# Side-chain requirements of a minibinder against cingulin

The target was a Streptococcus protein annotated as cingulin, possibly a single domain of it, and the binder was a helical miniprotein of 67 residues.

Target sequence: MRSAMEQIFRLEEKYKQELKKIEQVEEALDSMRLDARRKTDLLSEQLLYYSRNHSTDEIYRAVSKMNDNMEQFDLSFRKFFDALSEEREEITAKYRKDLDRLEDEYYKRRKAENSQV

Starting binder sequence: MTRKEVLEAVKKAKDAEEALELVVDFYESQGYDDLAEDARRFYDVAEEHGLSKRAIKALIKELIEDD

The predicted pose of the binder on its target:
């Protein structure tokens, strides 16, 4: 079996890796959000430019729908980002709990070994 | 199904994929196809970056949960 010190080291490394995965997802989502915003703004500008010589309600409705979709994406992004923050807190709490357990087991094992002849 | 009923079903889902399909089906039933697509994209991003299926299920639950 692994030593208590090695188990504590492995637990800390796992914790750091889990936090890094969350950070990578946050970065990927932020990049997706910025790209979606850029594409929505560009297409909206192109549609409105096309419509300057043609008064069409369909183009204005399409632009409005694209902006509504972007707003709904921003709301979904915010909820997912908040959920990642909660997951980070849960990972931290689990790490603290597991660390306390390992340290307690190490202390108990050392006391038992010192009591044996 | 109401939003609250979907949330309860998501909590009972066996895995992250079942949870995702429950949320996607709800959004599609409301005519929110773009939100359904967003939920799938969020799932794919989380999976690509190696979040556990348990963590992904928890994240999917939060998409449908009330503030």
């Amino acid at each position: 079996m692994r030593s208590a010190m090695e188990q504590i080291f492995r637990l800390e490394e796992k914790y750091k890796q889990e936090l890094k995965k969350i950070e990578q997802v946050e970065e990927a989502l932020d990049s997706m959000r910025l790209d979606a915003r850029r594409k929505t703004d560009l297409l909206s500008e192109q549609l409105l430019y096309y419509s300057r010589n043609h008064s069409t309600d369909e183009i204005y409705r399409a632009v409005s729908k694209m902006n509504d979709n972007m707003e709904q994406f921003d709301l979904s992004f915010r909820k997912f980002f908040d959920a990642l923050s909660e997951e980070r807190e849960e990972i931290t709490a689990k790490y603290r709990k597991d660390l306390d357990r390992l340290e307690d087991e190490y202390y108990k094992r050392r006391k038992a070994e010192n009591s044996q002849v | 199904m109401t939003r609250k009923e979907v949330l309860e079903a998501v909590k009972k889902a066996k895995d992250a994929e079942e949870a995702l399909e429950l949320v996607v089906d709800f959004y599609e039933s409301q005519g929110y196809d773009d939100l359904a697509e967003d939920a799938r994209r969020f799932y794919d991003v989380a999976e690509e970056h190696g979040l556990s299926k348990r963590a992904i299920k928890a994240l999917i639950k939060e998409l449908i949960e009330d503030d």

The site lay along two helical stretches of the target, K21 to M32 and N69 to E90. Its nonpolar residues included V25, L29, M32, F73, F77 and F80, and its charged ones K79, D82, E86 and E87. The starting binder engaged it mainly through helices 3 and 4.

All structures and changes in binding were computed, not measured. In each round, a script applied one or more swaps to the baseline, the best binder so far.

## 1. D67→Y

The predicted interaction between the target and the D67→Y variant suffered greatly. D67, in the binder's terminal loop, had only grazed target K79, yet the variant could not be placed reliably. So faint a contact did not explain the loss, and aspartate was kept.

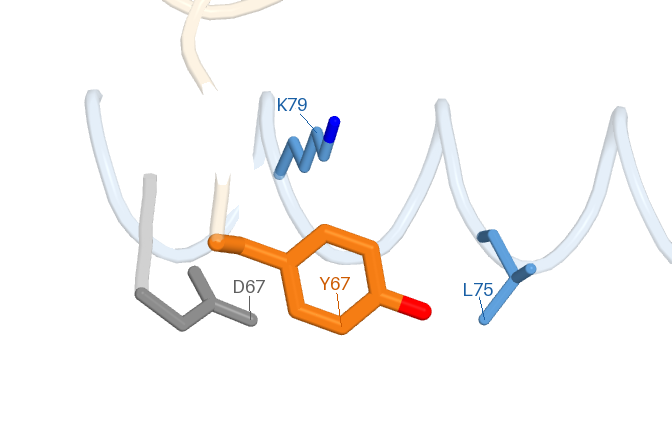
D67→Y near target L75 and K79, with the old side chain gray, the new one orange and target residues blue. Only one of the repeated predictions is pictured each time, with dashes for its possible hydrogen bonds; some don't hold up in repeat predictions, and the text doesn't count them.

## 2. F42→A

With F42→A, the computed verdict for binding was severe impairment. F42, on binder helix 3, had rested against target L29, F73, S76, F77 and F80, whereas alanine gave no dependable complex. A methyl group was probably too small to cover this largely nonpolar patch. The baseline stood.

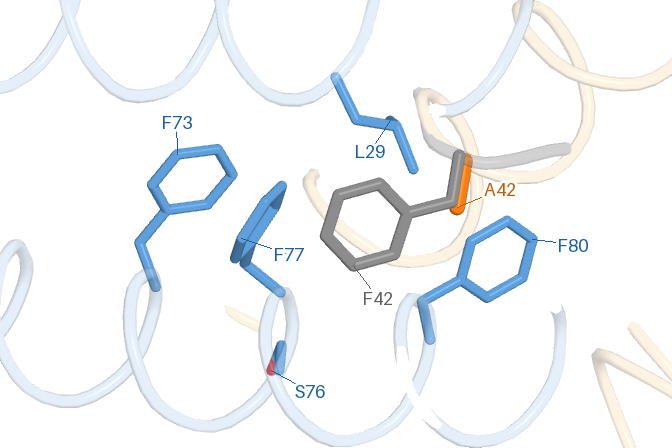
F42→A laid onto the earlier pose, with target L29, F73, S76, F77 and F80.

## 3. F42→W + R54→K

F42→W + R54→K was predicted to be strongly affinity-reducing. No reliable binding mode replaced the one in which binder F42 filled the nonpolar patch and R54, on helix 4, formed a salt bridge with target E87. Since lysine preserved the charge, tryptophan's bulk seemed the likelier cause, though neither swap was tested alone. Both were discarded.

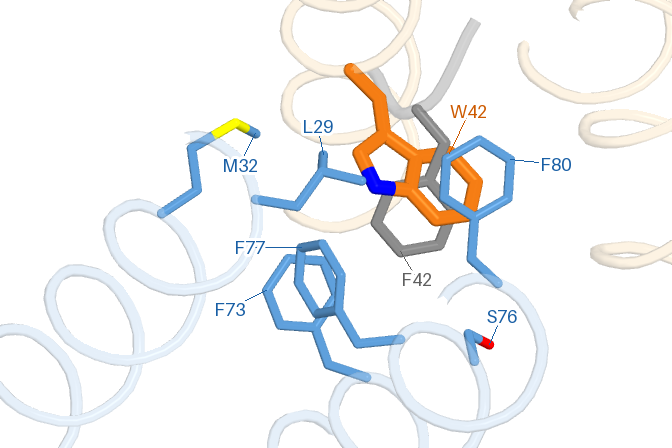
F42→W among target L29, M32, F73, S76, F77 and F80.

## 4. E28→R + F42→M + E62→R

E28→R + F42→M + E62→R strengthened predicted binding. On binder helix 4, E62 had sat near the like charge of target E86. Arginine instead formed salt bridges with target D82 and E86 and kept the contact with A83, while binder R54 gained a bridge to target E90.

Binder M42 retained target L29, F77 and F80, and binder R28, on helix 2, made no lasting contact. Turning repulsion into attraction plausibly helped, but the credit could not be apportioned. All three swaps were carried forward.

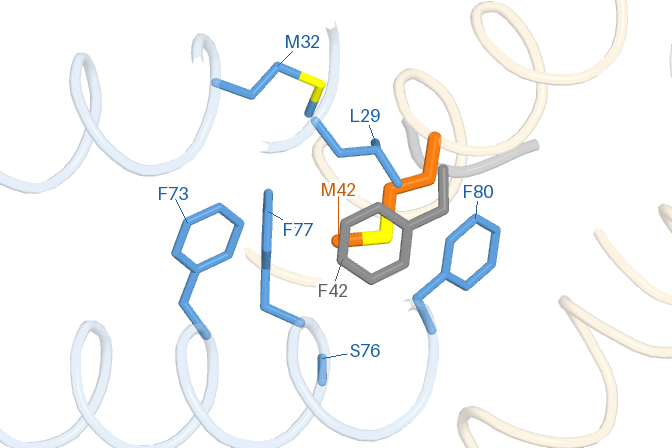
F42→M among target L29, M32, F73, S76, F77 and F80.

## 5. L59→A

For L59→A, the model returned greatly improved binding. Leucine, on binder helix 4, had touched target F80, A83 and L84, whereas alanine touched only F80. Binder A46 now reached F80 too, although binder M42 lost target F77 and binder L51 lost target K21 and I22. The smaller side chain may have let the helices settle more comfortably around target F80. This variant became the baseline.

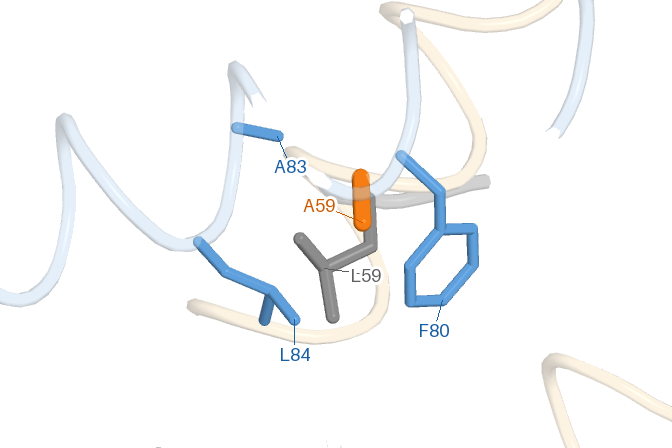
L59→A beside target F80, A83 and L84.

## 6. L35→F + R62→F + D67→L

The modelled interaction suffered badly with L35→F + R62→F + D67→L, and no trustworthy pose emerged. Previously, binder L35 on helix 3 had met target Q72, binder R62 had paired with target D82 and E86, and binder D67 had brushed target K79. Phenylalanine could not form those salt bridges, but any of the swaps might have contributed. None was kept.

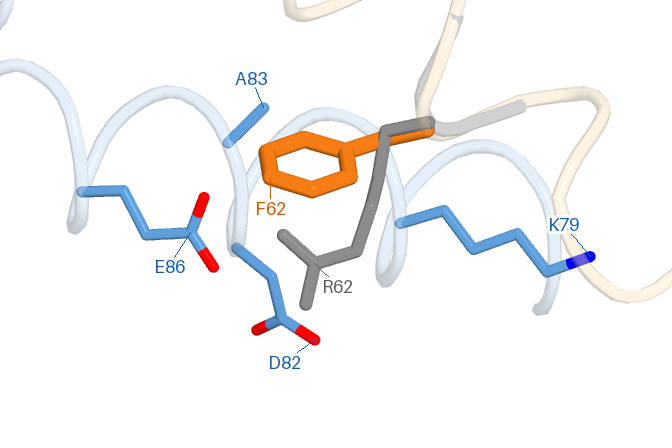
R62→F laid onto the earlier pose, with target K79, D82, A83 and E86.

## 7. E21→D

With E21→D, the predicted verdict was essentially no change. Neither acid made steady contact with the target from binder helix 2, so shortening the side chain presumably mattered little. Glutamate stayed.

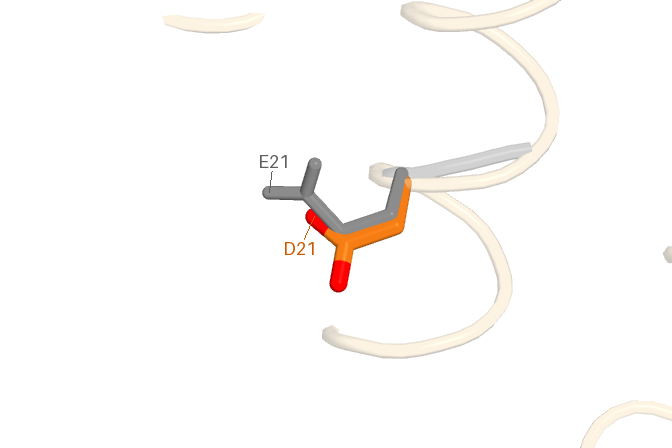
E21→D, with no target residue near enough to draw.

## 8. V6→A + D38→L

V6→A + D38→L was computed to be affinity-enhancing. On binder helix 3, D38 had lain against target F73, and leucine reached both F73 and F77. Binder D34 and L35 also gained target F73, and binder M42 regained target F77, while binder A46 slipped from target F80.

A nonpolar side chain probably suited these aromatic rings better than a carboxylate, which is costly to strip of water. Position 6, on binder helix 1, stayed off the interface, though an indirect effect remained possible. Both swaps entered the baseline.

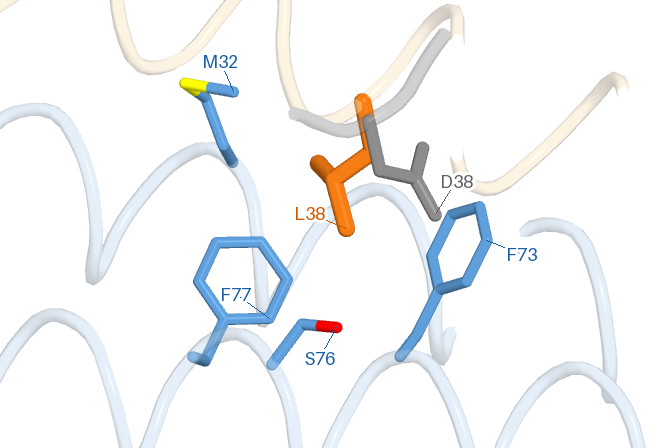
D38→L beside target M32, F73, S76 and F77.

## 9. L38→M + R41→I + M42→Y

L38→M + R41→I + M42→Y sharply weakened predicted binding. Along binder helix 3, M38 added target S76 and F80, I41 met target M32 as arginine had, and Y42 lost target S76 and F77. Binder H49 and L51 gained contacts, but A59 lost target F80 and R62 its bridge to target D82. The swaps may together have displaced helix 4, and they were dropped.

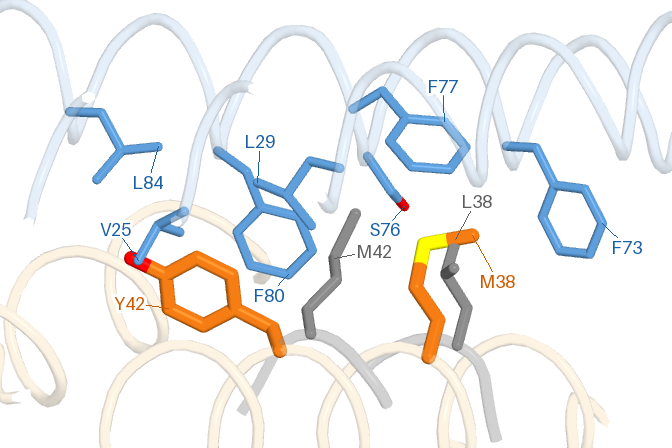
M42→Y + L38→M with target V25, L29, F73, S76, F77, F80 and L84.

## 10. E65→S

For E65→S, the model reported practically unaltered binding. This binder loop residue hydrogen-bonded to target K79 through the backbone both before and after, which probably made its side chain unimportant. Binder R62 additionally leaned on target D82, but the baseline remained.

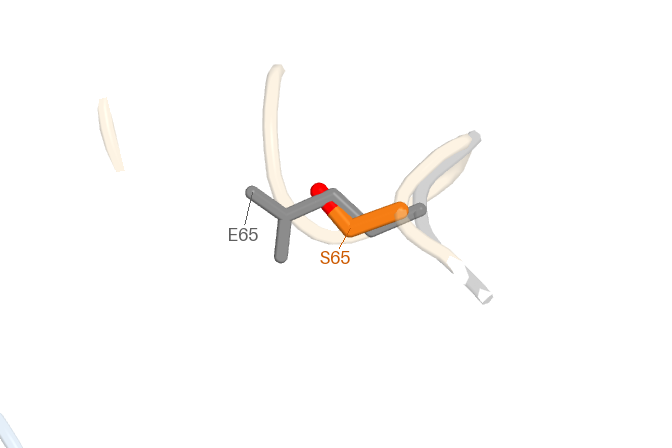
E65→S, with no target residue within drawing distance.

## 11. D34→N

The predicted interaction was essentially unaffected by D34→N. On binder helix 3, both residues hydrogen-bonded to target N69 and lay against target F73, suggesting that these contacts did not need a charge. The swap was not adopted.

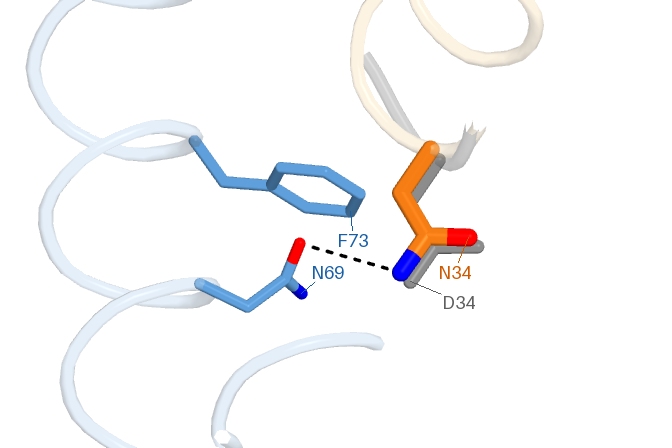
D34→N beside target N69 and F73.

## 12. E65→D

With E65→D, the computed verdict was no appreciable change. The binder loop's backbone hydrogen bond to target K79 persisted, as it had with serine, again implying a tolerant position. Glutamate was retained.

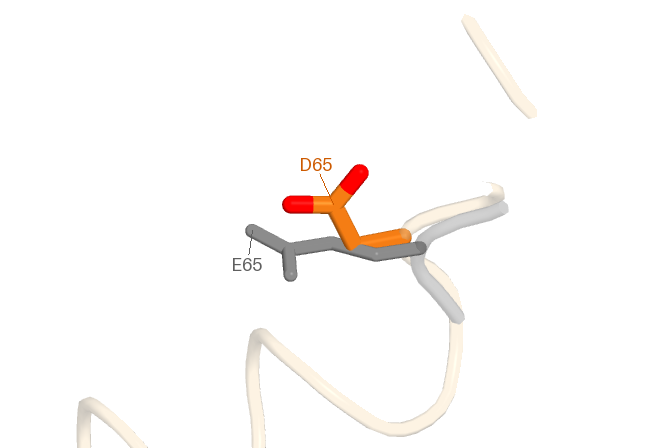
E65→D, with no target residue close enough to appear.

## 13. L35→F + A46→W

L35→F + A46→W was predicted to be strongly affinity-reducing. On binder helix 3, L35 had contacted target Q72 and F73, and A46 had skimmed target V25 and F80. Neither aromatic replacement held a steady contact. Binder L38 gained target F80, but binder M42, V45 and A59 lost target S76, V25 and F80, respectively. The added bulk probably shifted the binder, and the pair was rejected.

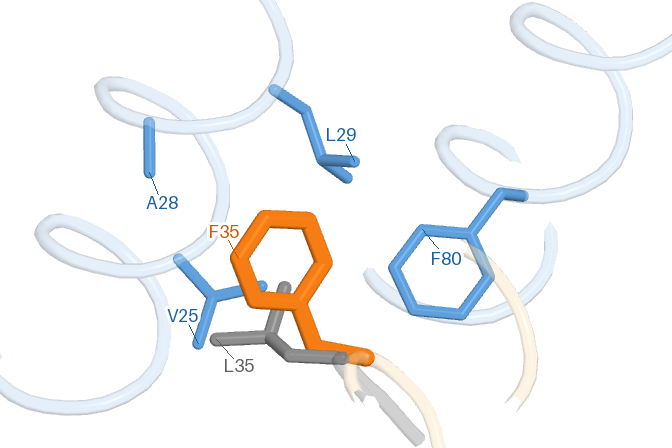
L35→F with the old binder laid onto the new pose, showing target V25, A28, L29 and F80.

## 14. H49→N

H49→N left predicted binding about the same. Asparagine preserved the contacts from binder helix 3 to target Q24 and V25, so the histidine ring appeared dispensable. The baseline was unchanged.

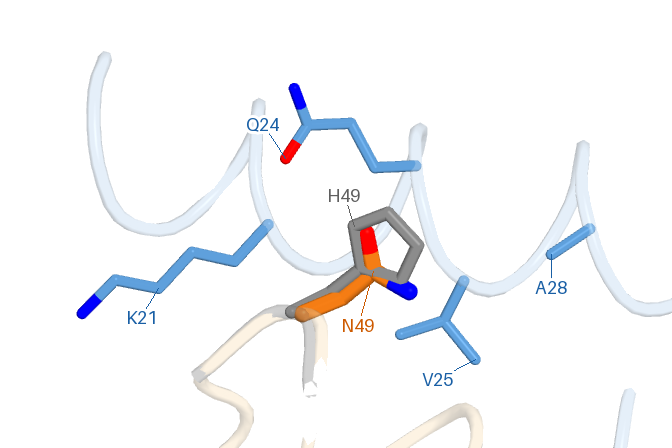
H49→N near target K21, Q24, V25 and A28.

## 15. V45→I + H49→Y + A58→G

For V45→I + H49→Y + A58→G, the model gave roughly unaltered binding. On binder helix 3, I45 extended beyond target V25 to A28, L29 and M32, while Y49 kept histidine's partners. Binder L51 gained target K21 and I22, and G58, on helix 4, lost a faint contact with target A83. Either the extra packing added little or glycine's poor helix propensity offset it. The swaps were not kept.

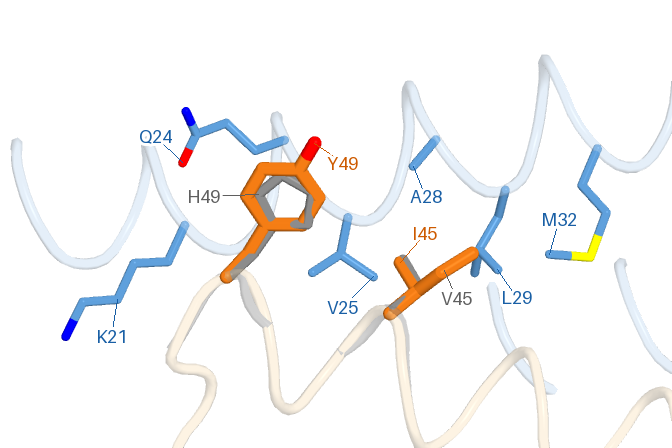
V45→I + H49→Y with target K21, Q24, V25, A28, L29 and M32.

## 16. A46→Y + R54→L

The computed interaction suffered with A46→Y + R54→L. Binder Y46 pressed against target V25, F80 and L84, where alanine had made only glancing contact, and binder L54 gave up the salt bridges to target E87 and E90. Crowding or lost charge pairing could have been responsible, and this round could not separate them. The baseline held.

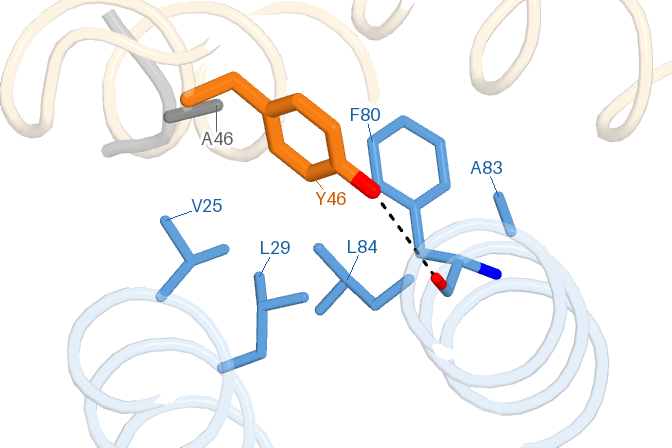
A46→Y among target V25, L29, F80, A83 and L84.

## 17. D34→L + V45→S + A59→T

With D34→L + V45→S + A59→T, the predicted verdict was impairment. Binder L34 kept target F73 but lost the hydrogen bond to N69, and binder S45 merely brushed target V25, against which valine had packed. Binder T59 touched target F80, A83 and L84, as the less favorable leucine once had. Each change offered a plausible cost, and all were discarded.

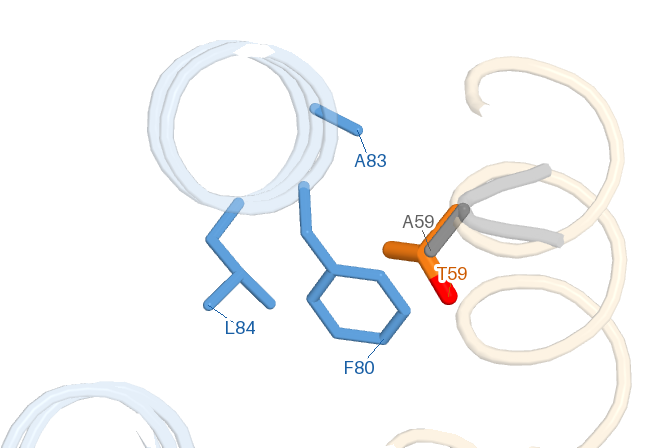
A59→T beside target F80, A83 and L84.

## 18. R54→Y

R54→Y left modelled binding essentially unchanged. The salt bridges from binder helix 4 to target E87 and E90 disappeared, while binder D67 gained target L75. Those bridges thus seemed expendable, which pointed tentatively to A46→Y as the liability in round 16. Arginine stayed.

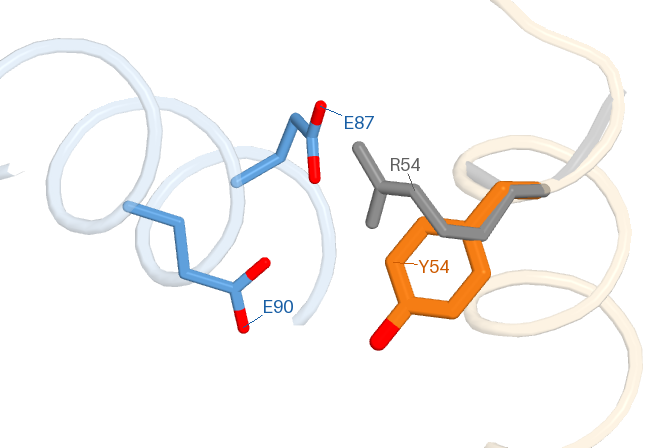
R54→Y near target E87 and E90.

## 19. R62→K

For R62→K, the model indicated much the same binding. Both binder residues lay against target K79 and A83. Arginine had bridged to target D82, whereas lysine packed against it and bridged to E86. Either positive side chain apparently suited this acidic patch, and the baseline was kept.

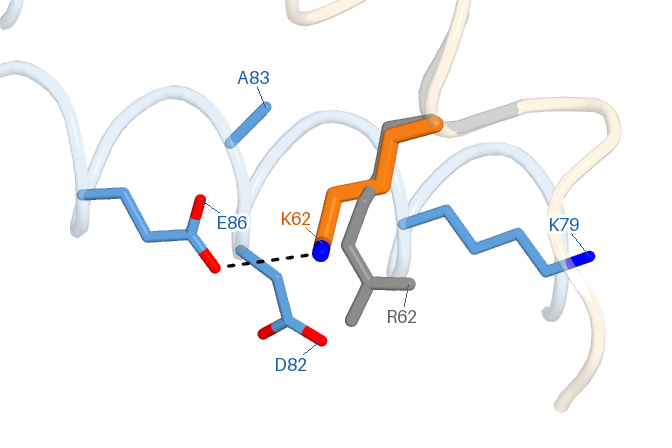
R62→K with target K79, D82, A83 and E86.

## The resulting design and the target's preferences

The best design came from round 8 and carried V6→A + E28→R + D38→L + F42→M + L59→A + E62→R. It was predicted to bind far better than the start, with a confidently modelled interface.

Final binder sequence: MTRKEALEAVKKAKDAEEALELVVDFYRSQGYDDLAELARRMYDVAEEHGLSKRAIKAAIKRLIEDD

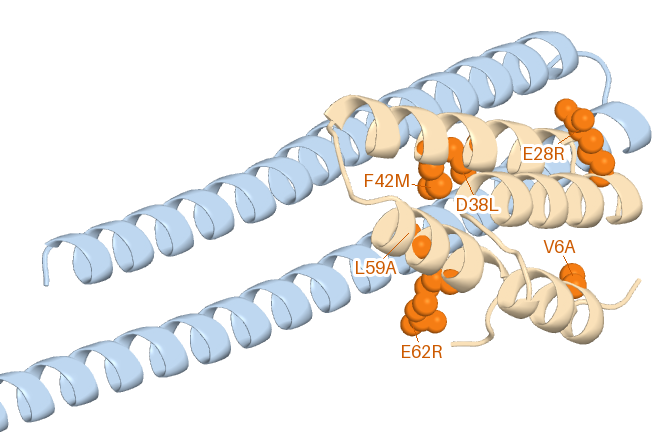
The final complex, with the target pale blue, the binder pale orange and side chains differing from the start as orange spheres.

The predictions favored a nonpolar binder face of L35, L38, M42, A59 and L63 over target L29, F73, F77 and F80. Size mattered in both directions: single swaps supported a substantial side chain at binder position 42, but alanine over leucine at 59. Support for L38 and M42 themselves came only from combined swaps.

Around this core, the predictions favored arginine or lysine at binder position 62, facing target D82 and E86, and more tentatively a hydrogen-bonding residue at 34 and a nonpolar one at 45. Binder positions 21, 49 and 65 tolerated the swaps tried, and 54 tolerated tyrosine. The designs predicted to bind worse cautioned against replacing binder D67 with tyrosine or leucine and, on the evidence of combined swaps, against aromatics at 35 or 46 and tryptophan or tyrosine at 42. Overall, the modelled target rewarded a well-fitted surface around its phenylalanines more than it rewarded extra contacts.